# Side-chain swaps in a minibinder against MepB

The target is the MepB protein from Actinomycetes.

Target sequence: MTAADIQRVLSVMDALGVPRGELHPEADNGGYDAAACETPGGLVRFRSARVTPRKSGLFVAVWRRASDGGTEPFDVGDQRRLVVVAREGSDVGAFVFPSETLASRGVVSVDGVGGKRGFRVYPPWSAATSPQAAATQRWQCASFLPLTDDAPAPSSTQKLHAEC

Starting binder: SDEEEEKEEERKYGVPRKVNLEALKNLSPRTIALFAQAFKELFTPRLVKEIADFVKKNGPEVYEKYKDFFEKEAARQ

Modelled complex:
């Protein structure tokens, strides 16, 4: 069973004519709705980020099983895109991160060097409570797609939480 | 060739490369443009032109913001 917000992203991909294979659950990171599908451009990996107590932004786990049985970061070559859906009440959207962006920001490894096993995402509606969080939010929002259920009257002069 | 690549992709994925204009009506032009940019390598120039035409018609201010992207990708060989 796949999270509704991930299915919404798939529906947009389908509407735009993006060819893809079936979405398959991944064995690890199941608490974050881990799944992936193939596309002609490469693998698209999906996650649902989680709200955590007393911290801004949302957390997402993104790791693979290492050959020794432990965990390791994904490599830049393991996916073409990482899609992270985020929801807080009626605020909903998806980050669509190119793998190369994740590599440049230290989220995925390059030739076995660097990478993380999880990271925080800061949607436009999240309060960035430090200069580091604000800088992170800024680069992440370049990859952010709003997925609101509303039909808002969009204007170029809308409030801060739409500054992405 | 592009034609040979498209036929191979259809065999592999079983999905025609075609825009669903009815489904796009439920999305804002900004979301469409952002999504097209986010998945740009997955679109042929023909698909990008269809997407760009839809955005231009339904959200001309959004089209102008993303015009350089749409024109570049629609002209890609």
């Amino acid at each position: 069973m796949t999270a509704a917000d991930i299915q919404r992203v798939l529906s947009v991909m389908d509407a735009l004519g993006v060819p893809r294979g079936e979405l398959h659950p991944e064995a690890d990171n199941g608490g974050y709705d881990a799944a992936a599908c193939e596309t002609p451009g490469g693998l698209v990996r999906f996650r649902s980020a989680r709200v955590t107590p007393r911290k801004s932004g949302l957390f997402v786990a993104v790791w693979r099983r290492a050959s020794d049985g432990g965990t390791e970061p994904f490599d830049v070559g393991d996916q073409r895109r990482l899609v992270v859906v985020a929801r807080e009440g009626s605020d909903v959207g998806a980050f669509v991160f190119p793998s190369e962006t994740l590599a440049s920001r230290g989220v995925v490894s390059v030739d076995g060097v660097g990478g993380k096993r999880g990271f925080r995402v800061y949607p436009p509606w999240s309060a960035a409570t430090s200069p580091q969080a604000a800088a992170t939010q800024r680069w992440q929002c370049a990859s952010f797609l709003p997925l609101t259920d509303d039909a808002p009257a969009p204007s170029s002069t809308q409030k801060l939480h739409a500054e992405c | 060739s592009d034609e040979e690549e498209e036929k191979e992709e259809e065999r592999k994925y079983g999905v025609p490369r075609k825009v669903n204009l009815e489904a796009l009506k439920n999305l804002s032009p900004r979301t469409i443009a952002l999504f097209a940019q986010a998945f740009k390598e997955l679109f042929t120039p023909r698909l990008v032109k269809e997407i760009a035409d839809f955005v231009k018609k339904n959200g001309p201010e959004v089209y102008e913001k993303y015009k350089d992207f749409f024109e570049k990708e629609a002209a890609r060989q």

Every structure and binding outcome here is a computational prediction, not a measurement.

## Tyr13Ala, Ile32Tyr and Glu41Gln

According to the prediction, these swaps make the binder worse at holding the target. Tyr13 lies against MepB's Pro19, Arg20, Gly21, Thr39 and Pro40, and hydrogen-bonds to the Thr39 backbone. Alanine keeps none of this, and Gln41 gives up a salt bridge to target Arg81. Tyr32's closer contact with target Leu16 apparently cannot compensate, so the starting binder remains the parent sequence for the next variant.

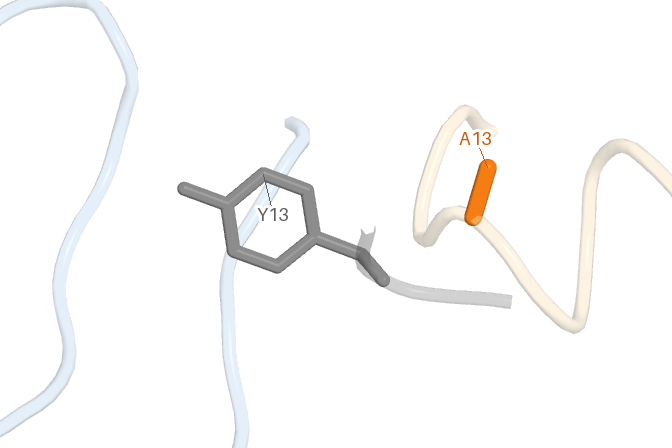
Tyr13Ala, with the old binder overlaid on the new pose, the old side chain gray and the new orange; target residues, otherwise blue, are too distant to appear. These views use one predicted model apiece and draw its polar contacts as dashes; the text goes by what most predictions agree on, which may be fewer bonds.

## Asn20Asp

The Asn20Asp variant is predicted to bind more strongly and becomes the parent sequence. Both residues touch target Ala15 and share a backbone-to-backbone hydrogen bond with it, so the contacts do not explain the gain.

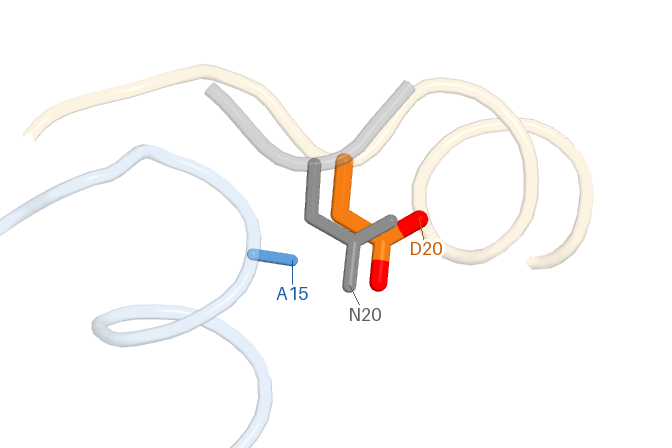
Asn20Asp beside target Ala15.

## Asp20Val

Asp20Val weakens predicted binding. Valine loses the hydrogen bond and packing with target Ala15 and only grazes neighboring Leu16. The binder shifts, and its Tyr13 no longer rests on target Thr39 and Pro40. Valine's branched side chain may disfavor the loop shape that the backbone bond needs. Asp20 stays.

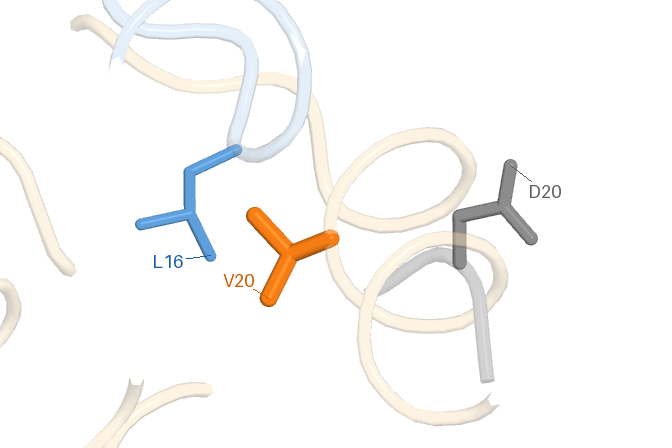
Asp20Val near target Leu16, with the old binder overlaid on the new pose.

## Lys25Leu, Pro29Val and Phe39Gln

What these swaps do, basically, is sharply reduce predicted binding. The variant cannot be placed reliably on MepB. In the parent sequence, Lys25 and Pro29 make no lasting target contact, while Phe39, in helix 3, sits against target Met13, Arg81 and Val96. Losing that ring is a plausible cause, though the swap is not tested alone.

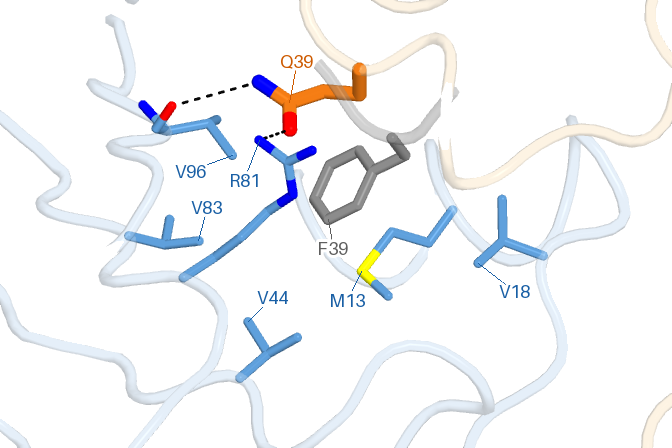
Phe39Gln with target Met13, Val18, Val44, Arg81, Val83 and Val96.

## Phe39Tyr

The computed binding outlook for Phe39Tyr is likely negative. Tyrosine meets target Met13, Arg81 and Val96 just as phenylalanine does, leaving the drop unexplained. The parent sequence keeps Phe39.

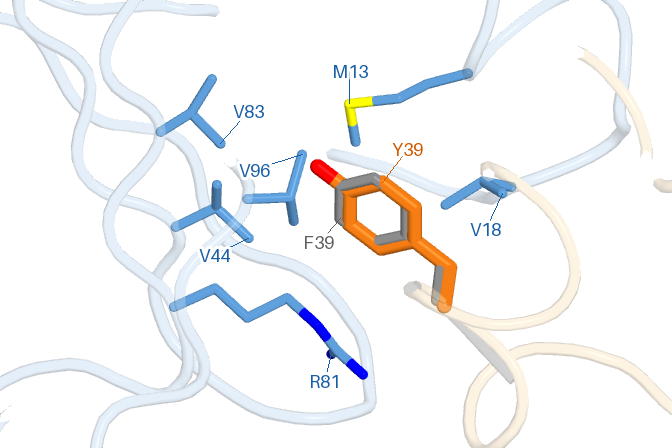
Phe39Tyr among target Met13, Val18, Val44, Arg81, Val83 and Val96.

## Val15Arg, Ala38Gln and Leu47Asn

The model says these swaps weaken the interface. Arg15 loses valine's contact with target Pro19, and Asn47 loses a light touch on target Leu16 and Gly17. Gln38 reaches MepB's Leu145 and hydrogen-bonds to its Ala142 backbone, but lacks Ala38's backbone bond to target Arg81. Any of these losses could contribute, and none of the swaps is kept.

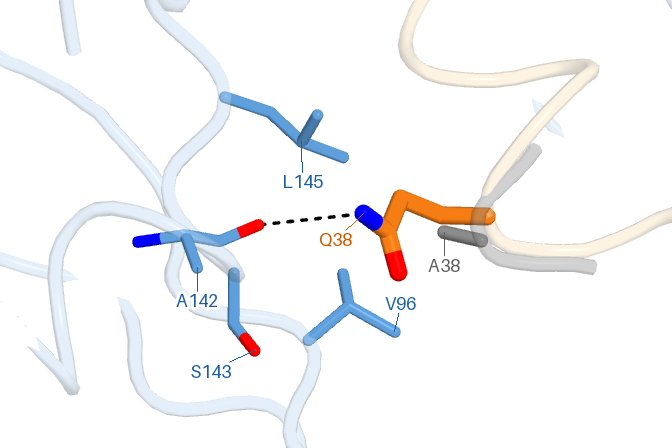
Ala38Gln with target Val96, Ala142, Ser143 and Leu145.

## Glu9Leu, Phe39Tyr and Phe43Leu

According to the prediction, this trio makes the binder far better at holding the target. Leu9, in helix 1, settles against target Pro40, which glutamate only brushes. Tyr39 adds target Val18 to its contacts, and Leu43 covers target Leu16 and Val18 as phenylalanine does.

A nonpolar leucine should suit a proline ring better than a charged glutamate, but the credit belongs to the combination. All three swaps enter the parent sequence.

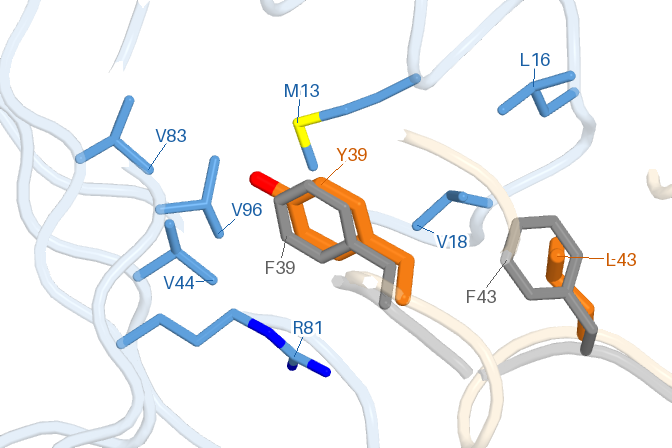
Phe39Tyr and Phe43Leu with target Met13, Leu16, Val18, Val44, Arg81, Val83 and Val96.

## Tyr39Phe

The Tyr39Phe variant is about level with the parent sequence in predicted binding. Either ring contacts target Met13, Val18, Arg81 and Val96. The hydroxyl seems dispensable here, suggesting that the previous gain comes from Leu9, Leu43 or both. Tyr39 stays.

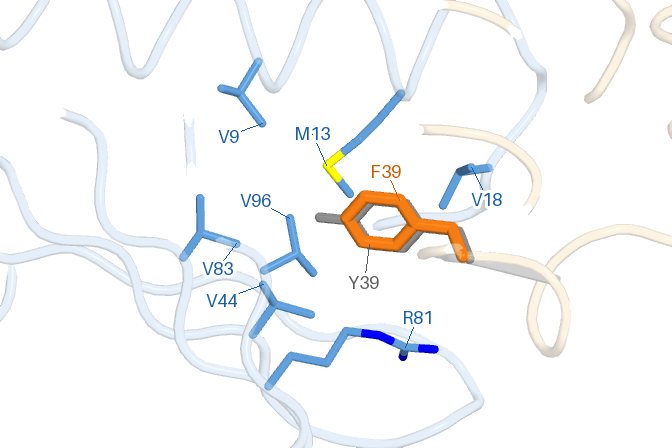
Tyr39Phe among target Val9, Met13, Val18, Val44, Arg81, Val83 and Val96.

## Leu34Glu

Leu34Glu greatly weakens modelled binding. Leucine rests on target Pro146, whereas glutamate only skims it and Leu145. The binder's Thr31 also loses its hydrogen bond to the Pro146 backbone, and its Leu24 and Phe35 come away from target Leu16. A charge is probably unwelcome on this nonpolar patch, and Leu34 is retained.

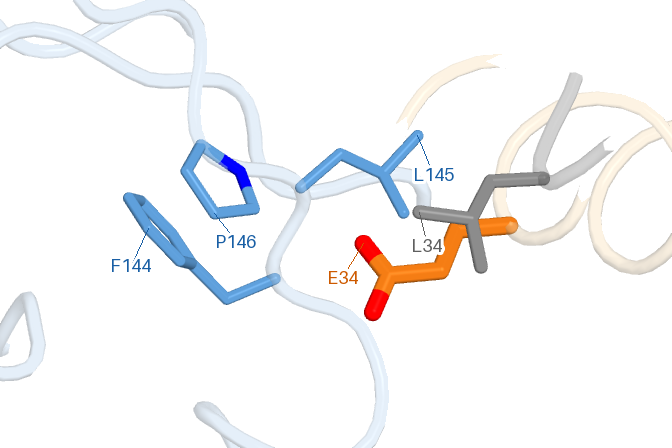
Leu34Glu beside target Phe144, Leu145 and Pro146.

## Arg17Ile, Asp20Asn and Lys40Arg

What this set does is boost predicted binding, making it the new parent sequence. Each position keeps its partner: Ile17 lies on target Pro19, Asn20 bonds to the target Ala15 backbone, and Arg40 grazes target Arg81.

The contacts offer no clear explanation. Isoleucine may suit the proline better than arginine does, while removing a positive charge near target Arg20. Asn20 seems a less likely contributor, since aspartate beats it in the earlier single swap.

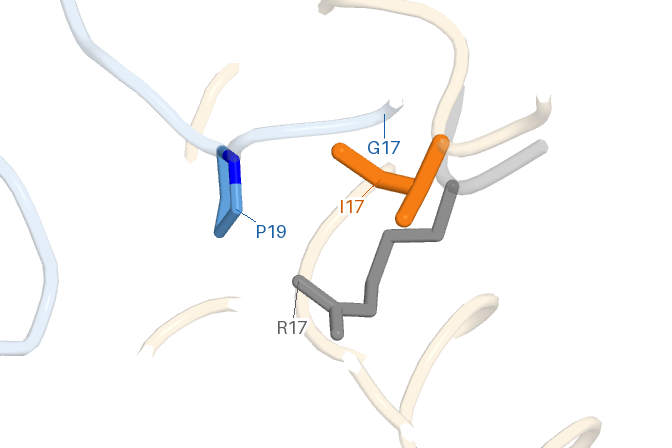
Arg17Ile next to target Gly17 and Pro19.

## Leu9His, Phe35Ile and Leu42Glu

The computed binding outlook for this variant is strongly negative. His9 makes only glancing contact with target Pro19, and Ile35 gains target Leu16 but loses Val9 and Leu147. Glu42 gives up leucine's packing against target Thr39 and Pro40. It forms a salt bridge with target Arg81, but the binder's Glu41 loses its own, so the variant appears to sacrifice nonpolar contact merely to relocate a charge pair.

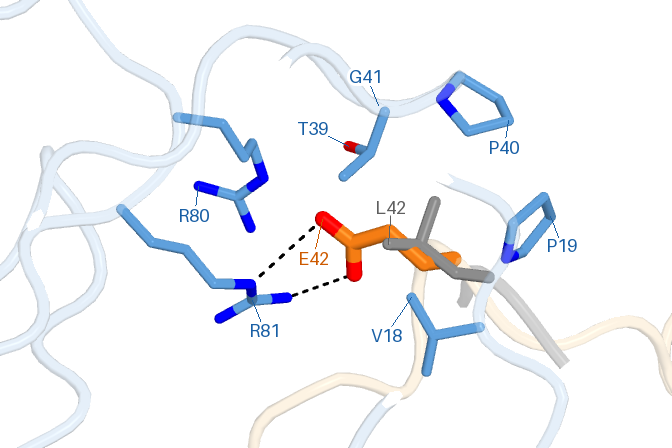
Leu42Glu with target Val18, Pro19, Thr39, Pro40, Gly41, Arg80 and Arg81.

## Phe35His

The model says Phe35His weakens the interface. Phenylalanine spans target Val9, Val12, Leu145 and Leu147, while the smaller, more polar histidine keeps only Val12 and Leu145. It hydrogen-bonds to the target Pro146 backbone, but the binder's Thr31 stops doing so. This patch seems to prefer hydrophobic bulk, and Phe35 stays.

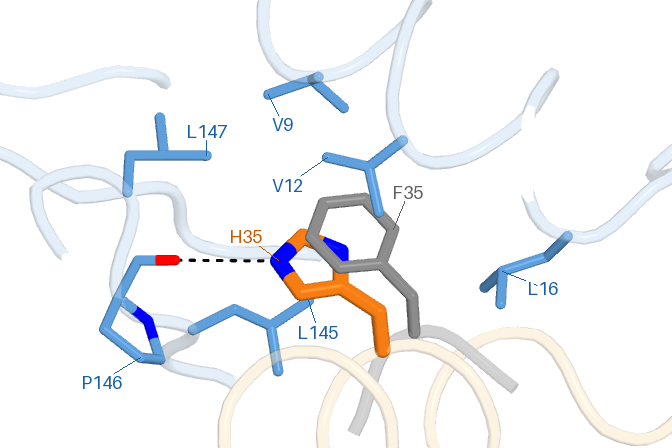
Phe35His among target Val9, Val12, Leu16, Leu145, Pro146 and Leu147.

## Leu9Tyr, Tyr39Phe and Ile51Leu

According to the prediction, these swaps leave the binder worse at holding the target. Tyr9 adds contacts with target Arg20 and Pro40, including a hydrogen bond to the Arg20 backbone. Phe39 trades target Val18 and Arg81 for Val83, and Leu51 stays on target Leu16.

Meanwhile, the binder's Tyr13, Leu24 and Thr31 lose their links to target Pro40, Leu16 and Pro146, respectively. The bulkier Tyr9 may crowd Tyr13, though its effect is not isolated.

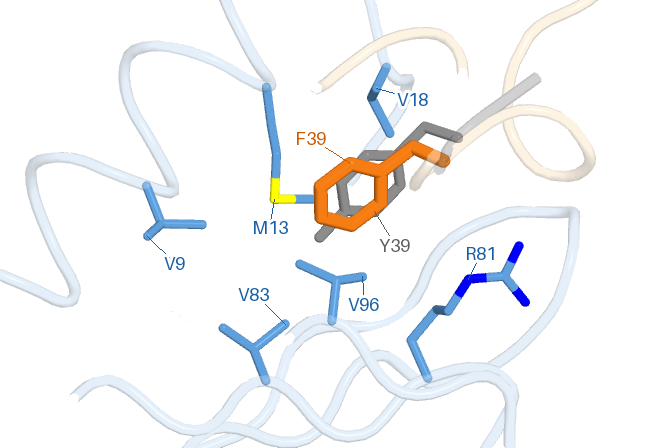
Tyr39Phe with target Val9, Met13, Val18, Arg81, Val83 and Val96.

## Ile17Arg, Leu43Phe and Leu47Lys

This variant is predicted to be a far weaker binder than the parent sequence. Arg17 leaves target Pro19 for Arg20, bringing like charges together. Phe43 keeps leucine's partners and Lys47 hydrogen-bonds to the target Gly17 backbone, but the binder's Leu34 and Leu42 lose target Pro146 and Val18, respectively. Repulsion and disturbed packing may both contribute.

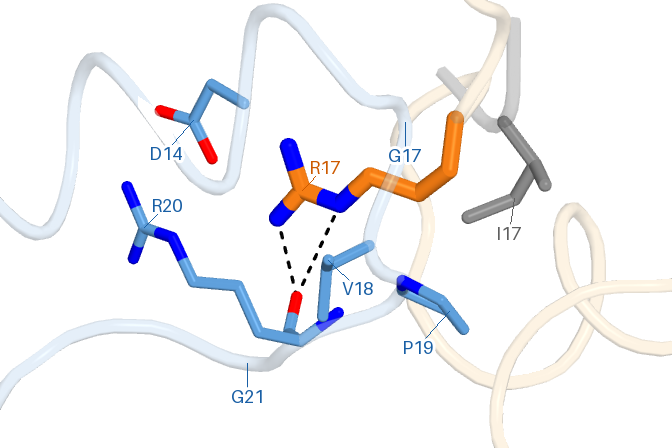
Ile17Arg with target Asp14, Gly17, Val18, Pro19, Arg20 and Gly21.

## Arg30Met, Thr31Leu and Phe35Met

These swaps leave predicted binding about unchanged, so the parent sequence stands. Met30 makes no lasting contact, where arginine has only faint ones. Met35 gains target Leu16 but loses Val9 and Leu147. Leu31 exchanges threonine's hydrogen bond for packing against target Val12, Leu145 and Leu147, perhaps covering surface that the missing ring exposes.

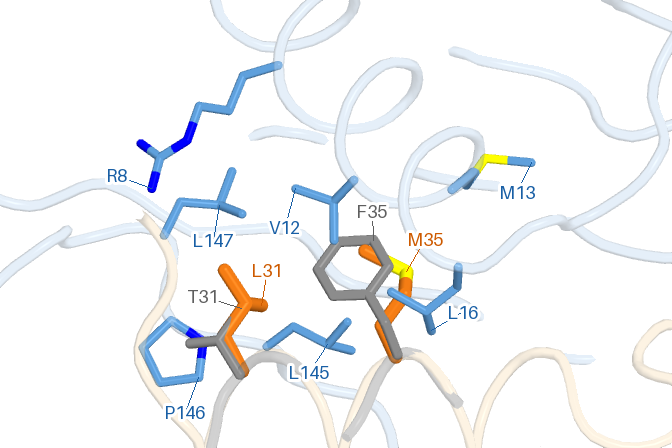
Phe35Met and Thr31Leu with target Arg8, Val12, Met13, Leu16, Leu145, Pro146 and Leu147.

## Ile32Ser, Phe35Leu and Glu41Tyr

What these swaps do is greatly reduce expected binding. Ser32 loses a faint contact with target Leu16, and Leu35 reaches that residue but misses target Val9 and Leu147. Tyr41 hydrogen-bonds to target Thr39 and lies against Gly41, Arg80 and Arg81, but cannot replace glutamate's salt bridges to those arginines. The lost charge and the lost Phe35 ring are both plausible causes.

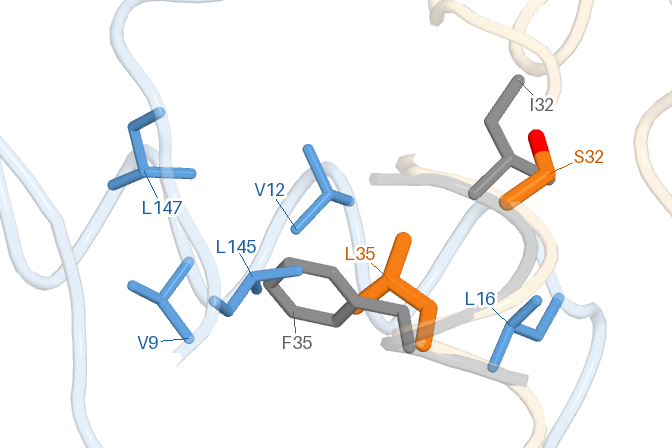
Phe35Leu and Ile32Ser with target Val9, Val12, Leu16, Leu145 and Leu147.

## What MepB wants from a binder

The best design is the Arg17Ile, Asp20Asn and Lys40Arg variant, which has a confidently modelled interface and far better predicted binding than the start. With position 20 back at asparagine, its net swaps are Glu9Leu, Arg17Ile, Phe39Tyr, Lys40Arg and Phe43Leu.

Final binder: SDEEEEKELERKYGVPIKVNLEALKNLSPRTIALFAQAYRELLTPRLVKEIADFVKKNGPEVYEKYKDFFEKEAARQ

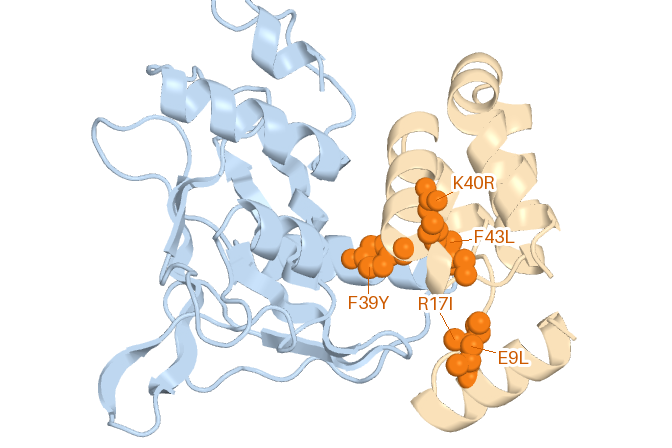
The final complex, with the target pale blue, the binder pale orange and side chains that differ from the start as orange spheres.

The predictions favor a hydrophobic face on binder helix 3: Leu34 on target Pro146, Phe35 across target Val9, Val12, Leu145 and Leu147, and phenylalanine or, depending on context, tyrosine at 39 against target Met13 and Val96. Next to these, they favor an acidic Glu41 facing target Arg80 and Arg81, and leucines at 42 and 43 over target Val18.

Around MepB's Pro19, the best design pairs aromatic Tyr13 with aliphatic Leu9 and Ile17. Aspartate or asparagine at binder position 20 preserves the backbone bond to target Ala15, with aspartate ahead in the direct comparison.

Among single swaps, the clearest predicted warnings are against glutamate at 34, histidine at 35 and valine at 20. The combined variants suggest, less firmly, avoiding the loss of the rings at 13 and 39, a neutral residue at 41, a charge at 42, or a positive side chain beside target Arg20.